# Design review: a nanobody against the repressor YvoA

Target, the bacterial HTH-type transcriptional repressor YvoA: MKARYKGIVDQFAEAIRNGEIAPGTRLPTHRHLSAQEHISLATATRVYSELEAMGLVSGETGRGTFVRERSLPAGHGVDQQTVATDVLDPEF

Starting nanobody (VHH): QVQLVETGGGLVQPGGSLRLSCTASGFLLIFDAMNWVRQAPGKGLEWLSGIKGILGRKYYADSVKGRFTISRDNAKNTLYLQMNSLQPDDTAVYFCAKGNSFKGDGLSIEDFDIWGQGTQVTVSS

Folding the sequences together gives this model.
């Protein structure tokens, strides 16, 4: 059907931007999102990668994915690779 | 400390309407399957409706479809059940409950892991 992950990304982004999901909120694990939305683990990973590319969330190594206070994507999970070439996961 | 608290129950005449609320603490209901269940006097639990995940897909038991509407306000972390055309056999304690998505679809009563205390709805002339 239509790309289900895009609908999920759009709704997540809207919920973050309108304050339904507050800054600093820890998002569900990739496995929880996969189970809840009936999507593959790979698709769940892509959802979070797209939100991070939009500057809405950041990954913290070993601690999960969090809603950012501001739009910039310079979180701990993107060390050295934040400069020019900047795709977090090209396989998707 | 996770918690669900229902409000909005009461006495209503046949044909009337009520709106139940369920406020969640300790988790965000936008990320989970949320459900309404009732227990009429002397009867077992009856699943009524559920709303799932970020997309907010809605599900209804045939017995209430067209009369009851589930919704949520994610900013207030609150689940709602709008109940219309109430009849005496809708008299029950109404509960909200959180599904466990790792144990099936999150809409099966035997798998709900967090329950509210319930709110009484009485439909009587």
């Amino acid at each position: 059907m239509k790309a289900r992950y895009k609908g999920i990304v759009d709704q997540f982004a809207e919920a973050i931007r309108n304050g339904e999901i507050a800054p600093g909120t820890r998002l569900p694990t990739h496995r929880h999102l996969s189970a809840q939305e009936h999507i593959s683990l790979a698709t769940a990973t892509r959802v979070y990668s797209e939100l991070e590319a939009m500057g809405l969330v950041s990954g913290e190594t070993g601690r999960g994915t969090f809603v950012r206070e501001r739009s910039l994507p310079a979180g701990h999970g993107v060390d050295q690779q934040t400069v020019a070439t900047d795709v977090l996961d090209p396989e998707f | 400390q996770v918690q669900l608290v229902e409000t909005g129950g009461g006495l209503v005449q046949p044909g009337g309407s009520l709106r139940l609320s369920c406020t969640a603490s300790g988790f965000l209901l936008i990320f989970d399957a949320m459900n309404w269940v009732r227990q009429a006097p002397g009867k077992g639990l009856e699943w009524l409706s559920g709303i799932k995940g970020i997309l907010g897909r809605k599900y209804y038991a045939d017995s209430v479809k067209g009369r009851f509407t589930i919704s949520r306000d994610n900013a207030k972390n609150t689940l709602y059940l709008q109940m219309n055309s109430l009849q005496p056999d809708d008299t029950a304690v109404y509960f909200c409950a959180k599904g466990n998505s790792f144990k099936g679809d999150g809409l099966s009563i035997e798998d709900f892991d967090i329950w509210g205390q319930g709110t009484q709805v009485t439909v009587s002339s």

The site spans helical target residues, including I8, Q11, F12, H32, Q36 and E37, and loop residues, including I21, L27 and P28. It offers a nonpolar patch alongside polar and charged groups, and the binder meets it with all three CDRs and framework residue N74.

All structures and outcomes here are computed, and none has been checked by experiment. Numbering runs sequentially along each chain, without an antibody scheme, and residues belong to the binder unless marked as the target's. Each variant is built on and compared with the current lead, initially the starting design.

## CDR2 and the neighboring CDR1 contacts

I54M replaces an isoleucine that rests against target I8, Q11, F12 and E37 and hydrogen-bonds to that glutamate through its backbone. The variant ranks worse. Methionine keeps most of these contacts, but both it and L55 lose target I8. A flexible, unbranched chain probably fits this surface less well than a compact, branched one.

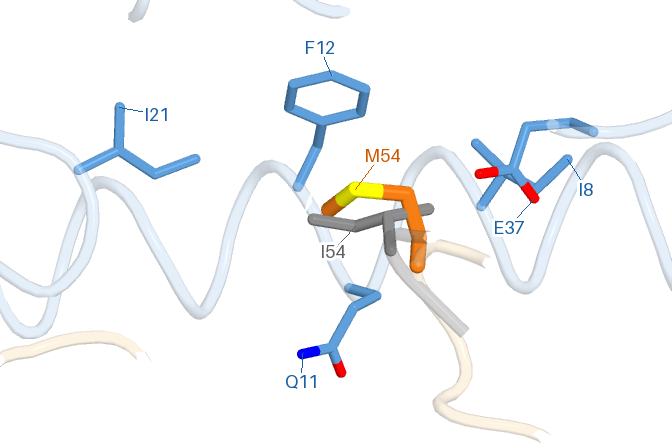
I54M, with the old side chain in gray, the new one in orange, and target I8, Q11, F12, I21 and E37 in blue. The close-ups each come from a single predicted structure, whose polar contacts are dashed; the text counts only contacts that most of the models share.

I54S puts a small polar residue in place of the same isoleucine. Predicted binding is reduced. Serine adds a hydrogen bond to target E37 but gives up target I8, while K52, N74 and F102 lose contacts with target H38, E20 and R31, respectively. The new bond apparently cannot make up for the missing nonpolar bulk.

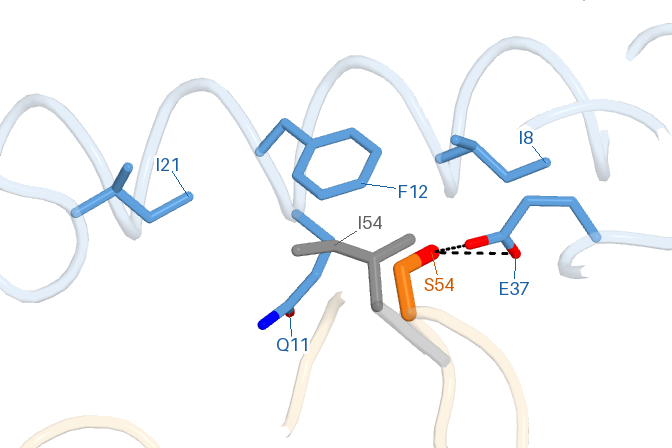
I54S beside target I8, Q11, F12, I21 and E37.

F31W, D32Y and A33Q come together in CDR1. F31 lies on target F12, I21, L27 and P28, D32 hydrogen-bonds to target H32, and A33 grazes target Q36. The result is a large predicted loss. The model finds no reliable placement for this binder, so contacts offer no explanation. Enlarging three adjacent residues may crowd the loop, but no single swap can be blamed.

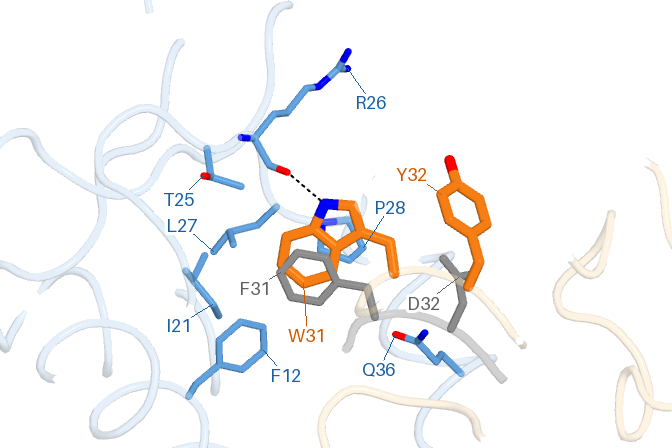
F31W and D32Y with target F12, I21, T25, R26, L27, P28 and Q36.

D32R, G53T and L55V change the aspartate bonded to target H32, a glycine that skims target Q36 and E37, and a leucine against target I8 and Q11. This combination ranks worse. The binder shifts, and R32 forms salt bridges with target D89 and E91. T53 meets target Q36 and E37, V55 retains only target I8, and F102 leaves target R31. New salt bridges in a displaced pose evidently do not ensure a better design.

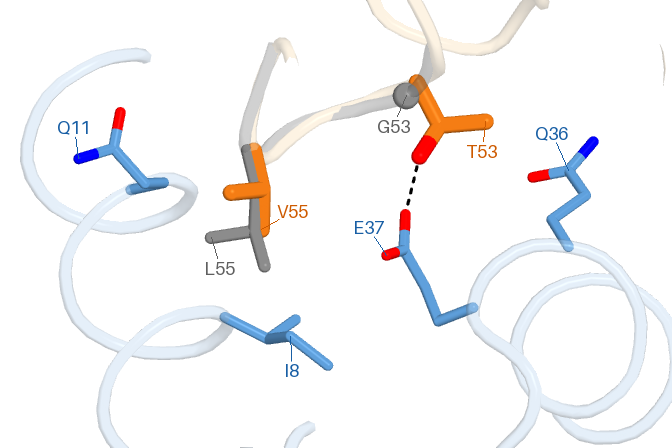
L55V and G53T near target I8, Q11, Q36 and E37, with the old binder laid onto the new pose.

## CDR3 and the helix around target H32

S101R replaces a serine that touches target Q36 and hydrogen-bonds to it. Predicted binding is essentially unchanged, and the starting design remains the current lead. Arginine lies against target H32 instead, which looks like an even trade.

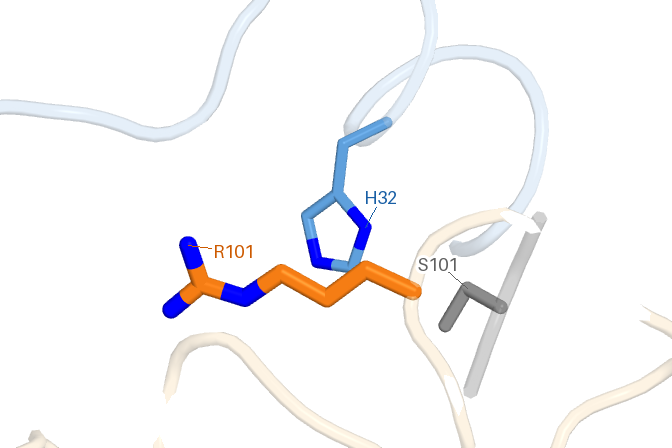
S101R beside target H32, with the old binder laid onto the new pose.

S101P removes the same serine, target Q36's hydrogen-bond partner, in favor of a ring. It ranks better and becomes the current lead. Proline sits against target H32 and Q36, and N74 gains a hydrogen bond to target E20. The ring may supply a close-fitting surface while restricting the backbone to a shape that suits this helix.

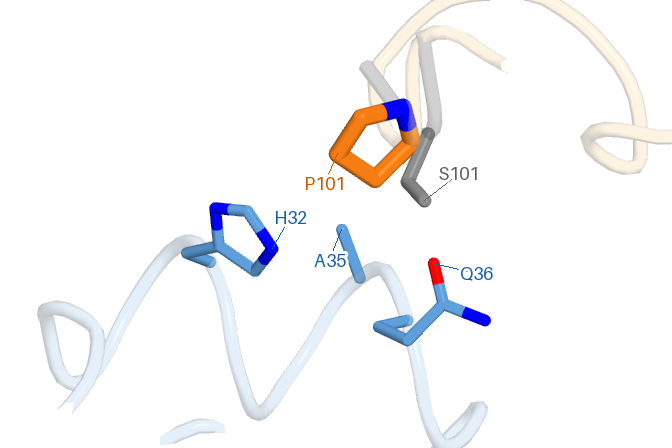
S101P with target H32, A35 and Q36.

K52N, P101N and F102S replace a lysine hydrogen-bonded to target H38, the proline on target H32 and Q36, and a phenylalanine covering target R31, H32 and A35. Together they give a predicted loss. N52 bonds to the backbone of target Q36 and N101 to target H32, but S102 finds no lasting partner, and the N74 bond to target E20 disappears. Losing the rings along the helix is a plausible cause, although the swaps are not tested separately.

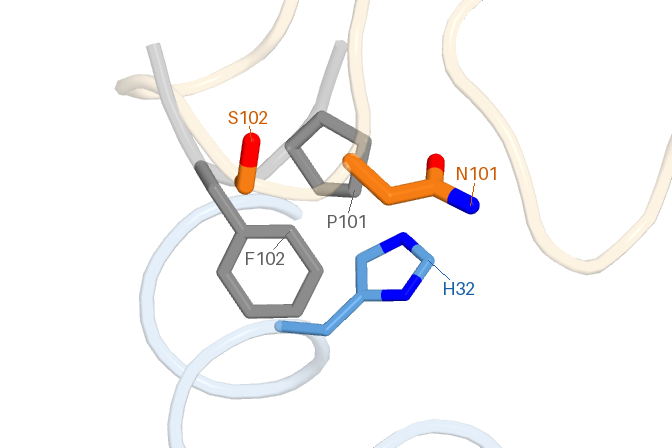
P101N and F102S near target H32, with the old binder laid onto the new pose.

## CDR1 and the patch around target I21

I30L moves the branch point of a side chain that leans on target I21. The variant ranks worse. Leucine still reaches that residue, while N74 loses its hydrogen bond to target E20. The altered shape may disturb the nearby framework contact, though the contacts say little more.

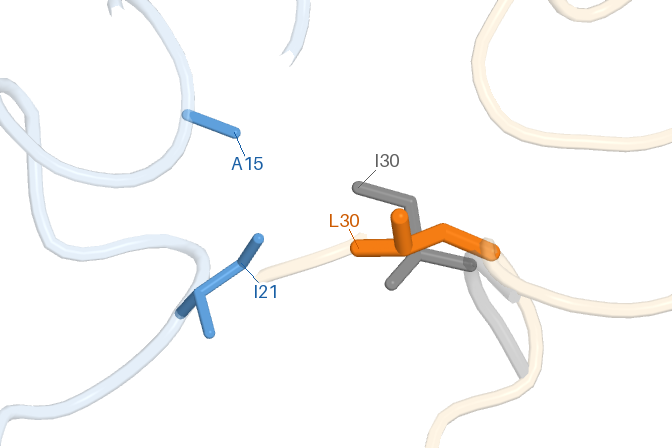
I30L beside target A15 and I21.

A33L enlarges an alanine that only brushes target Q36. The ranking is about the same, so alanine stays. Leucine is just as peripheral, and added contacts elsewhere, such as F31 with target T25 and P101 with target A35, bring no clear benefit.

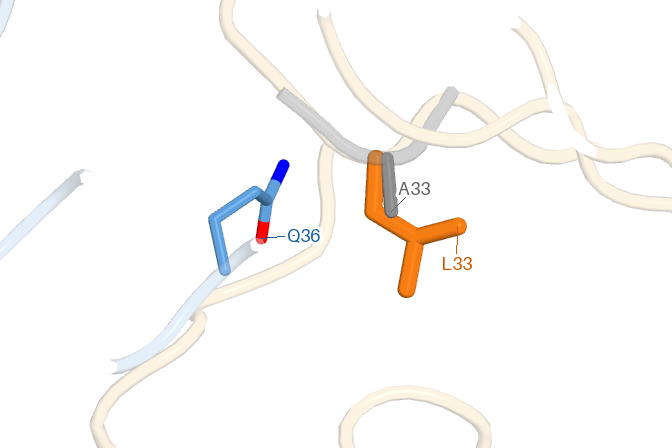
A33L next to target Q36.

L28P alters a leucine in glancing contact with target I21 and T25. Predicted binding holds level, and the swap is not carried forward. Proline only skims target T25, consistent with an edge position that contributes little.

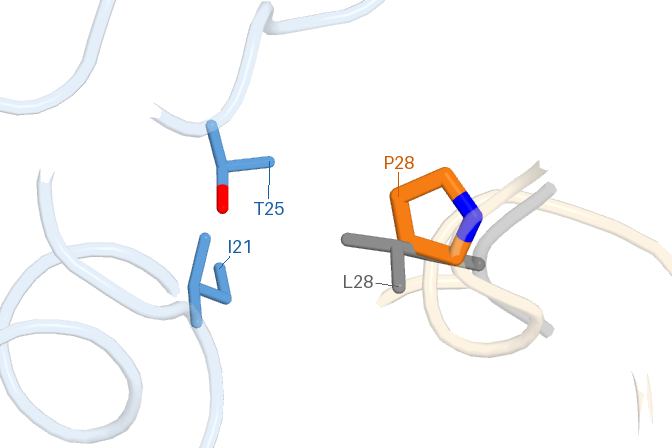
L28P with target I21 and T25.

F31Y adds a hydroxyl to the ring lying on target F12, I21, L27 and P28. Predicted binding is sharply reduced. Tyrosine hydrogen-bonds to the backbone of target R26 and keeps only target P28 from that patch. The bonds from D32 to target H32 and from the I54 backbone to target E37 also go. Satisfying the hydroxyl probably draws the ring out of its nonpolar seat.

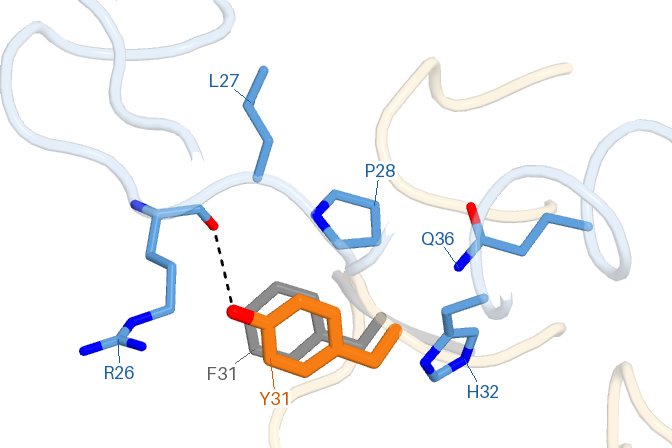
F31Y among target R26, L27, P28, H32 and Q36, with the old binder laid onto the new pose.

## The polar face at target H32, Q36 and E37

G53R puts a long, charged side chain where glycine passes lightly by target Q36 and E37. It ranks far worse. Arginine gains a hydrogen bond to target Q36 and a salt bridge with target E37. However, the backbone bonds from F31 to target H32 and from I54 to target E37 are lost, as is the K52 bond to target H38. The side chain seems to prop the loops away from the helix.

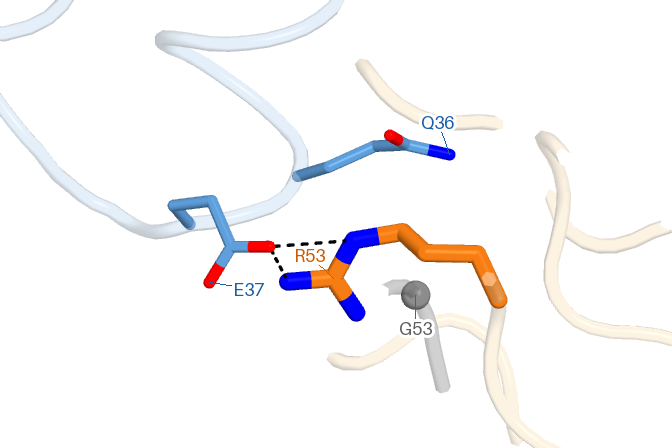
G53R beside target Q36 and E37.

D32E lengthens the acidic side chain that hydrogen-bonds to target H32. Predicted binding is improved, and E32 joins P101 in the current lead. Glutamate bonds to the same histidine, so the contacts do not explain the gain. Its extra reach may allow a more relaxed geometry.

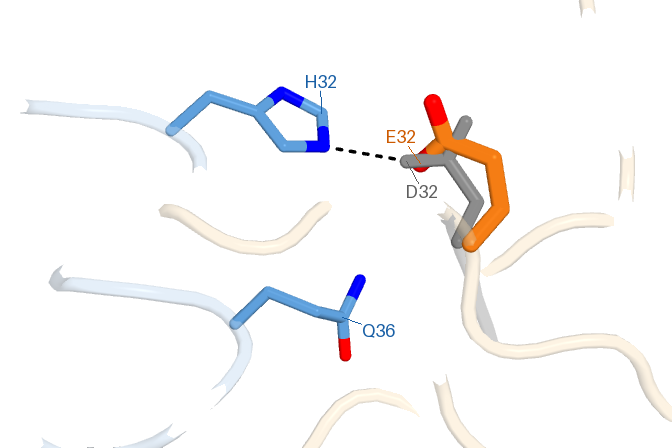
D32E with target H32 and Q36.

G53V places a branched nonpolar residue at the glycine beside target Q36 and E37. The predicted loss is large. Valine touches target Q36, and E32 gains a bond to it, but the same F31 and I54 backbone bonds disappear as with arginine. When such different side chains cause similar damage, lack of room is the likely reason, though the loop may also need glycine's backbone freedom.

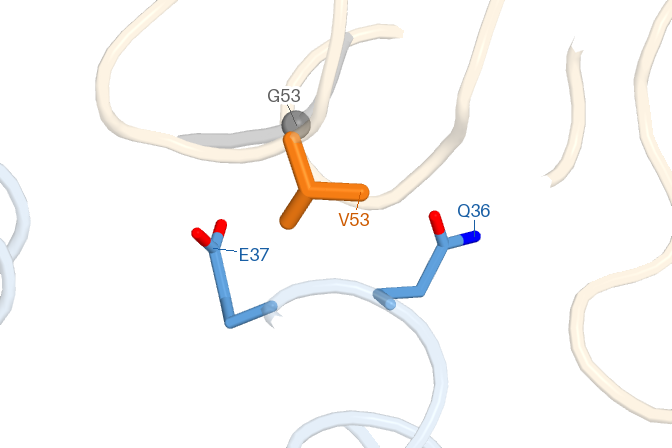
G53V beside target Q36 and E37.

## Binder position 31 and its surroundings

L28H, I30V and F31H change the leucine at the edge of target T25, the isoleucine on target I21, and the phenylalanine on the nonpolar patch. The variant ranks far worse. No dependable pose emerges, leaving no contacts to interpret. A smaller, more polar ring at position 31 could suit the patch poorly, but the other swaps may contribute.

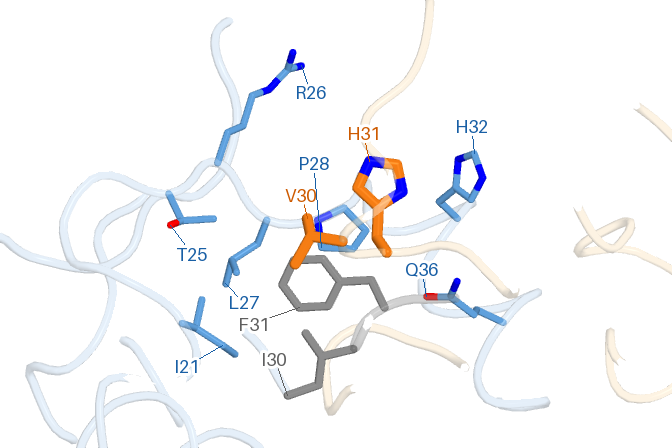
F31H and I30V with target I21, T25, R26, L27, P28, H32 and Q36.

L29I, F31W and K58I are made together. L29 and K58 have no consistent target contact, while F31 covers the patch and bonds through its backbone to target H32 and Q36. The outcome is a predicted gain, and all three swaps enter the current lead. W31 covers target F12, I21, L27 and P28 without those backbone bonds, and I30 now also reaches target E20. The broader ring may fill the patch better, although indirect effects from I29 or I58 cannot be excluded. Tryptophan can evidently be accommodated, so its earlier showing with D32Y and A33Q probably depends on that context.

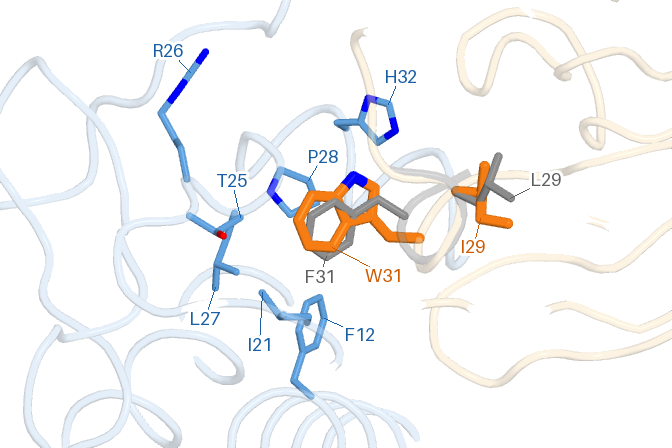
F31W and L29I with target F12, I21, T25, R26, L27, P28 and H32.

W31F, L55R and P101I replace the tryptophan on the patch, the leucine now on target G7, I8 and Q11, and the proline on target H32 and Q36. Predicted binding is reduced. F31 recovers its backbone bonds and I101 adds target A35, but E32 loses its bond to target H32. R55 forms a salt bridge with target E37 while pressing close to the positive target R4. Charge repulsion, a smaller ring or a looser CDR3 could each play a part.

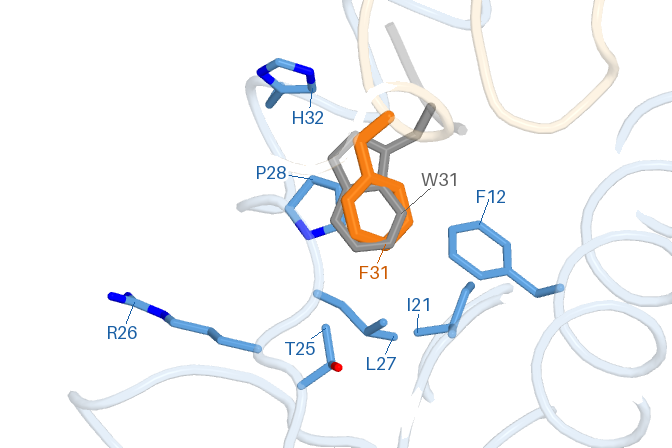
W31F among target F12, I21, T25, R26, L27, P28 and H32.

W31L, on its own, exchanges the ring on target F12, I21, L27 and P28 for a smaller aliphatic chain. It ranks far worse. Leucine gains a backbone bond to target Q36 but no longer reaches target I21 or L27, and N74 loses its bond to target E20. Nonpolar character alone appears insufficient without the breadth to span the patch.

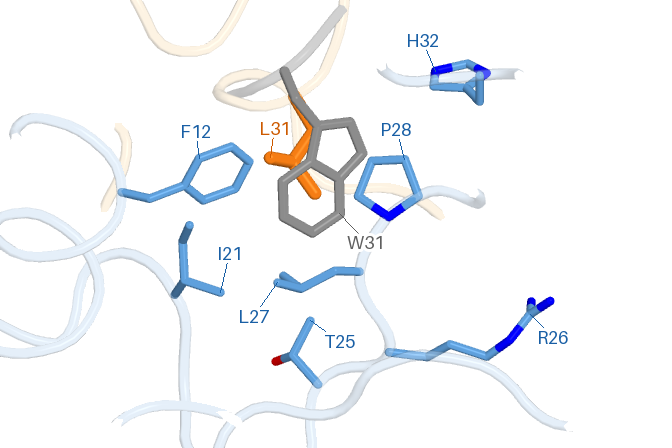
W31L among target F12, I21, T25, R26, L27, P28 and H32.

## The interface as a whole

The best design carries L29I, F31W, D32E, K58I and S101P: QVQLVETGGGLVQPGGSLRLSCTASGFLIIWEAMNWVRQAPGKGLEWLSGIKGILGRIYYADSVKGRFTISRDNAKNTLYLQMNSLQPDDTAVYFCAKGNPFKGDGLSIEDFDIWGQGTQVTVSS

It ranks far better than the start, and its interface is predicted with confidence.

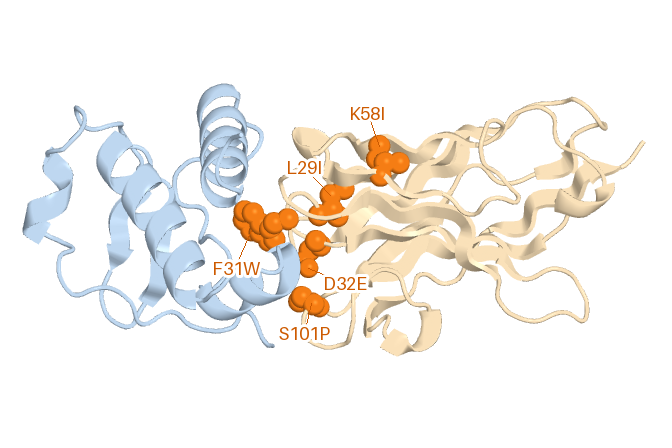
The final complex, with the target in pale blue, the binder in pale orange, and side chains that differ from the start as orange spheres.

The predictions favor a broad, largely nonpolar aromatic ring at binder position 31, spanning target F12, I21, L27 and P28. The best design uses tryptophan, and phenylalanine also covers the patch, whereas tyrosine and leucine each bring a large predicted loss. Shape matters nearby as well, since isoleucine outranks leucine at position 30 and both methionine and serine at 54. L55 extends this nonpolar contact over target G7, I8 and Q11.

Along the helix bearing target H32, the predictions favor glutamate over aspartate at binder position 32 and proline over serine at 101. F102 on that helix, K52 at target H38 and N74 at target E20 support the modeled interface, though none is varied alone. Position 53 is best left as glycine, which appears to let the backbone approach the target closely.

The predictions argue against bulk at 53 and a hydroxyl on the ring at 31, and more tentatively against added positive charge near target R4. They do not reward new hydrogen bonds or salt bridges that come at the expense of the nonpolar fit or the I54 backbone bond to target E37.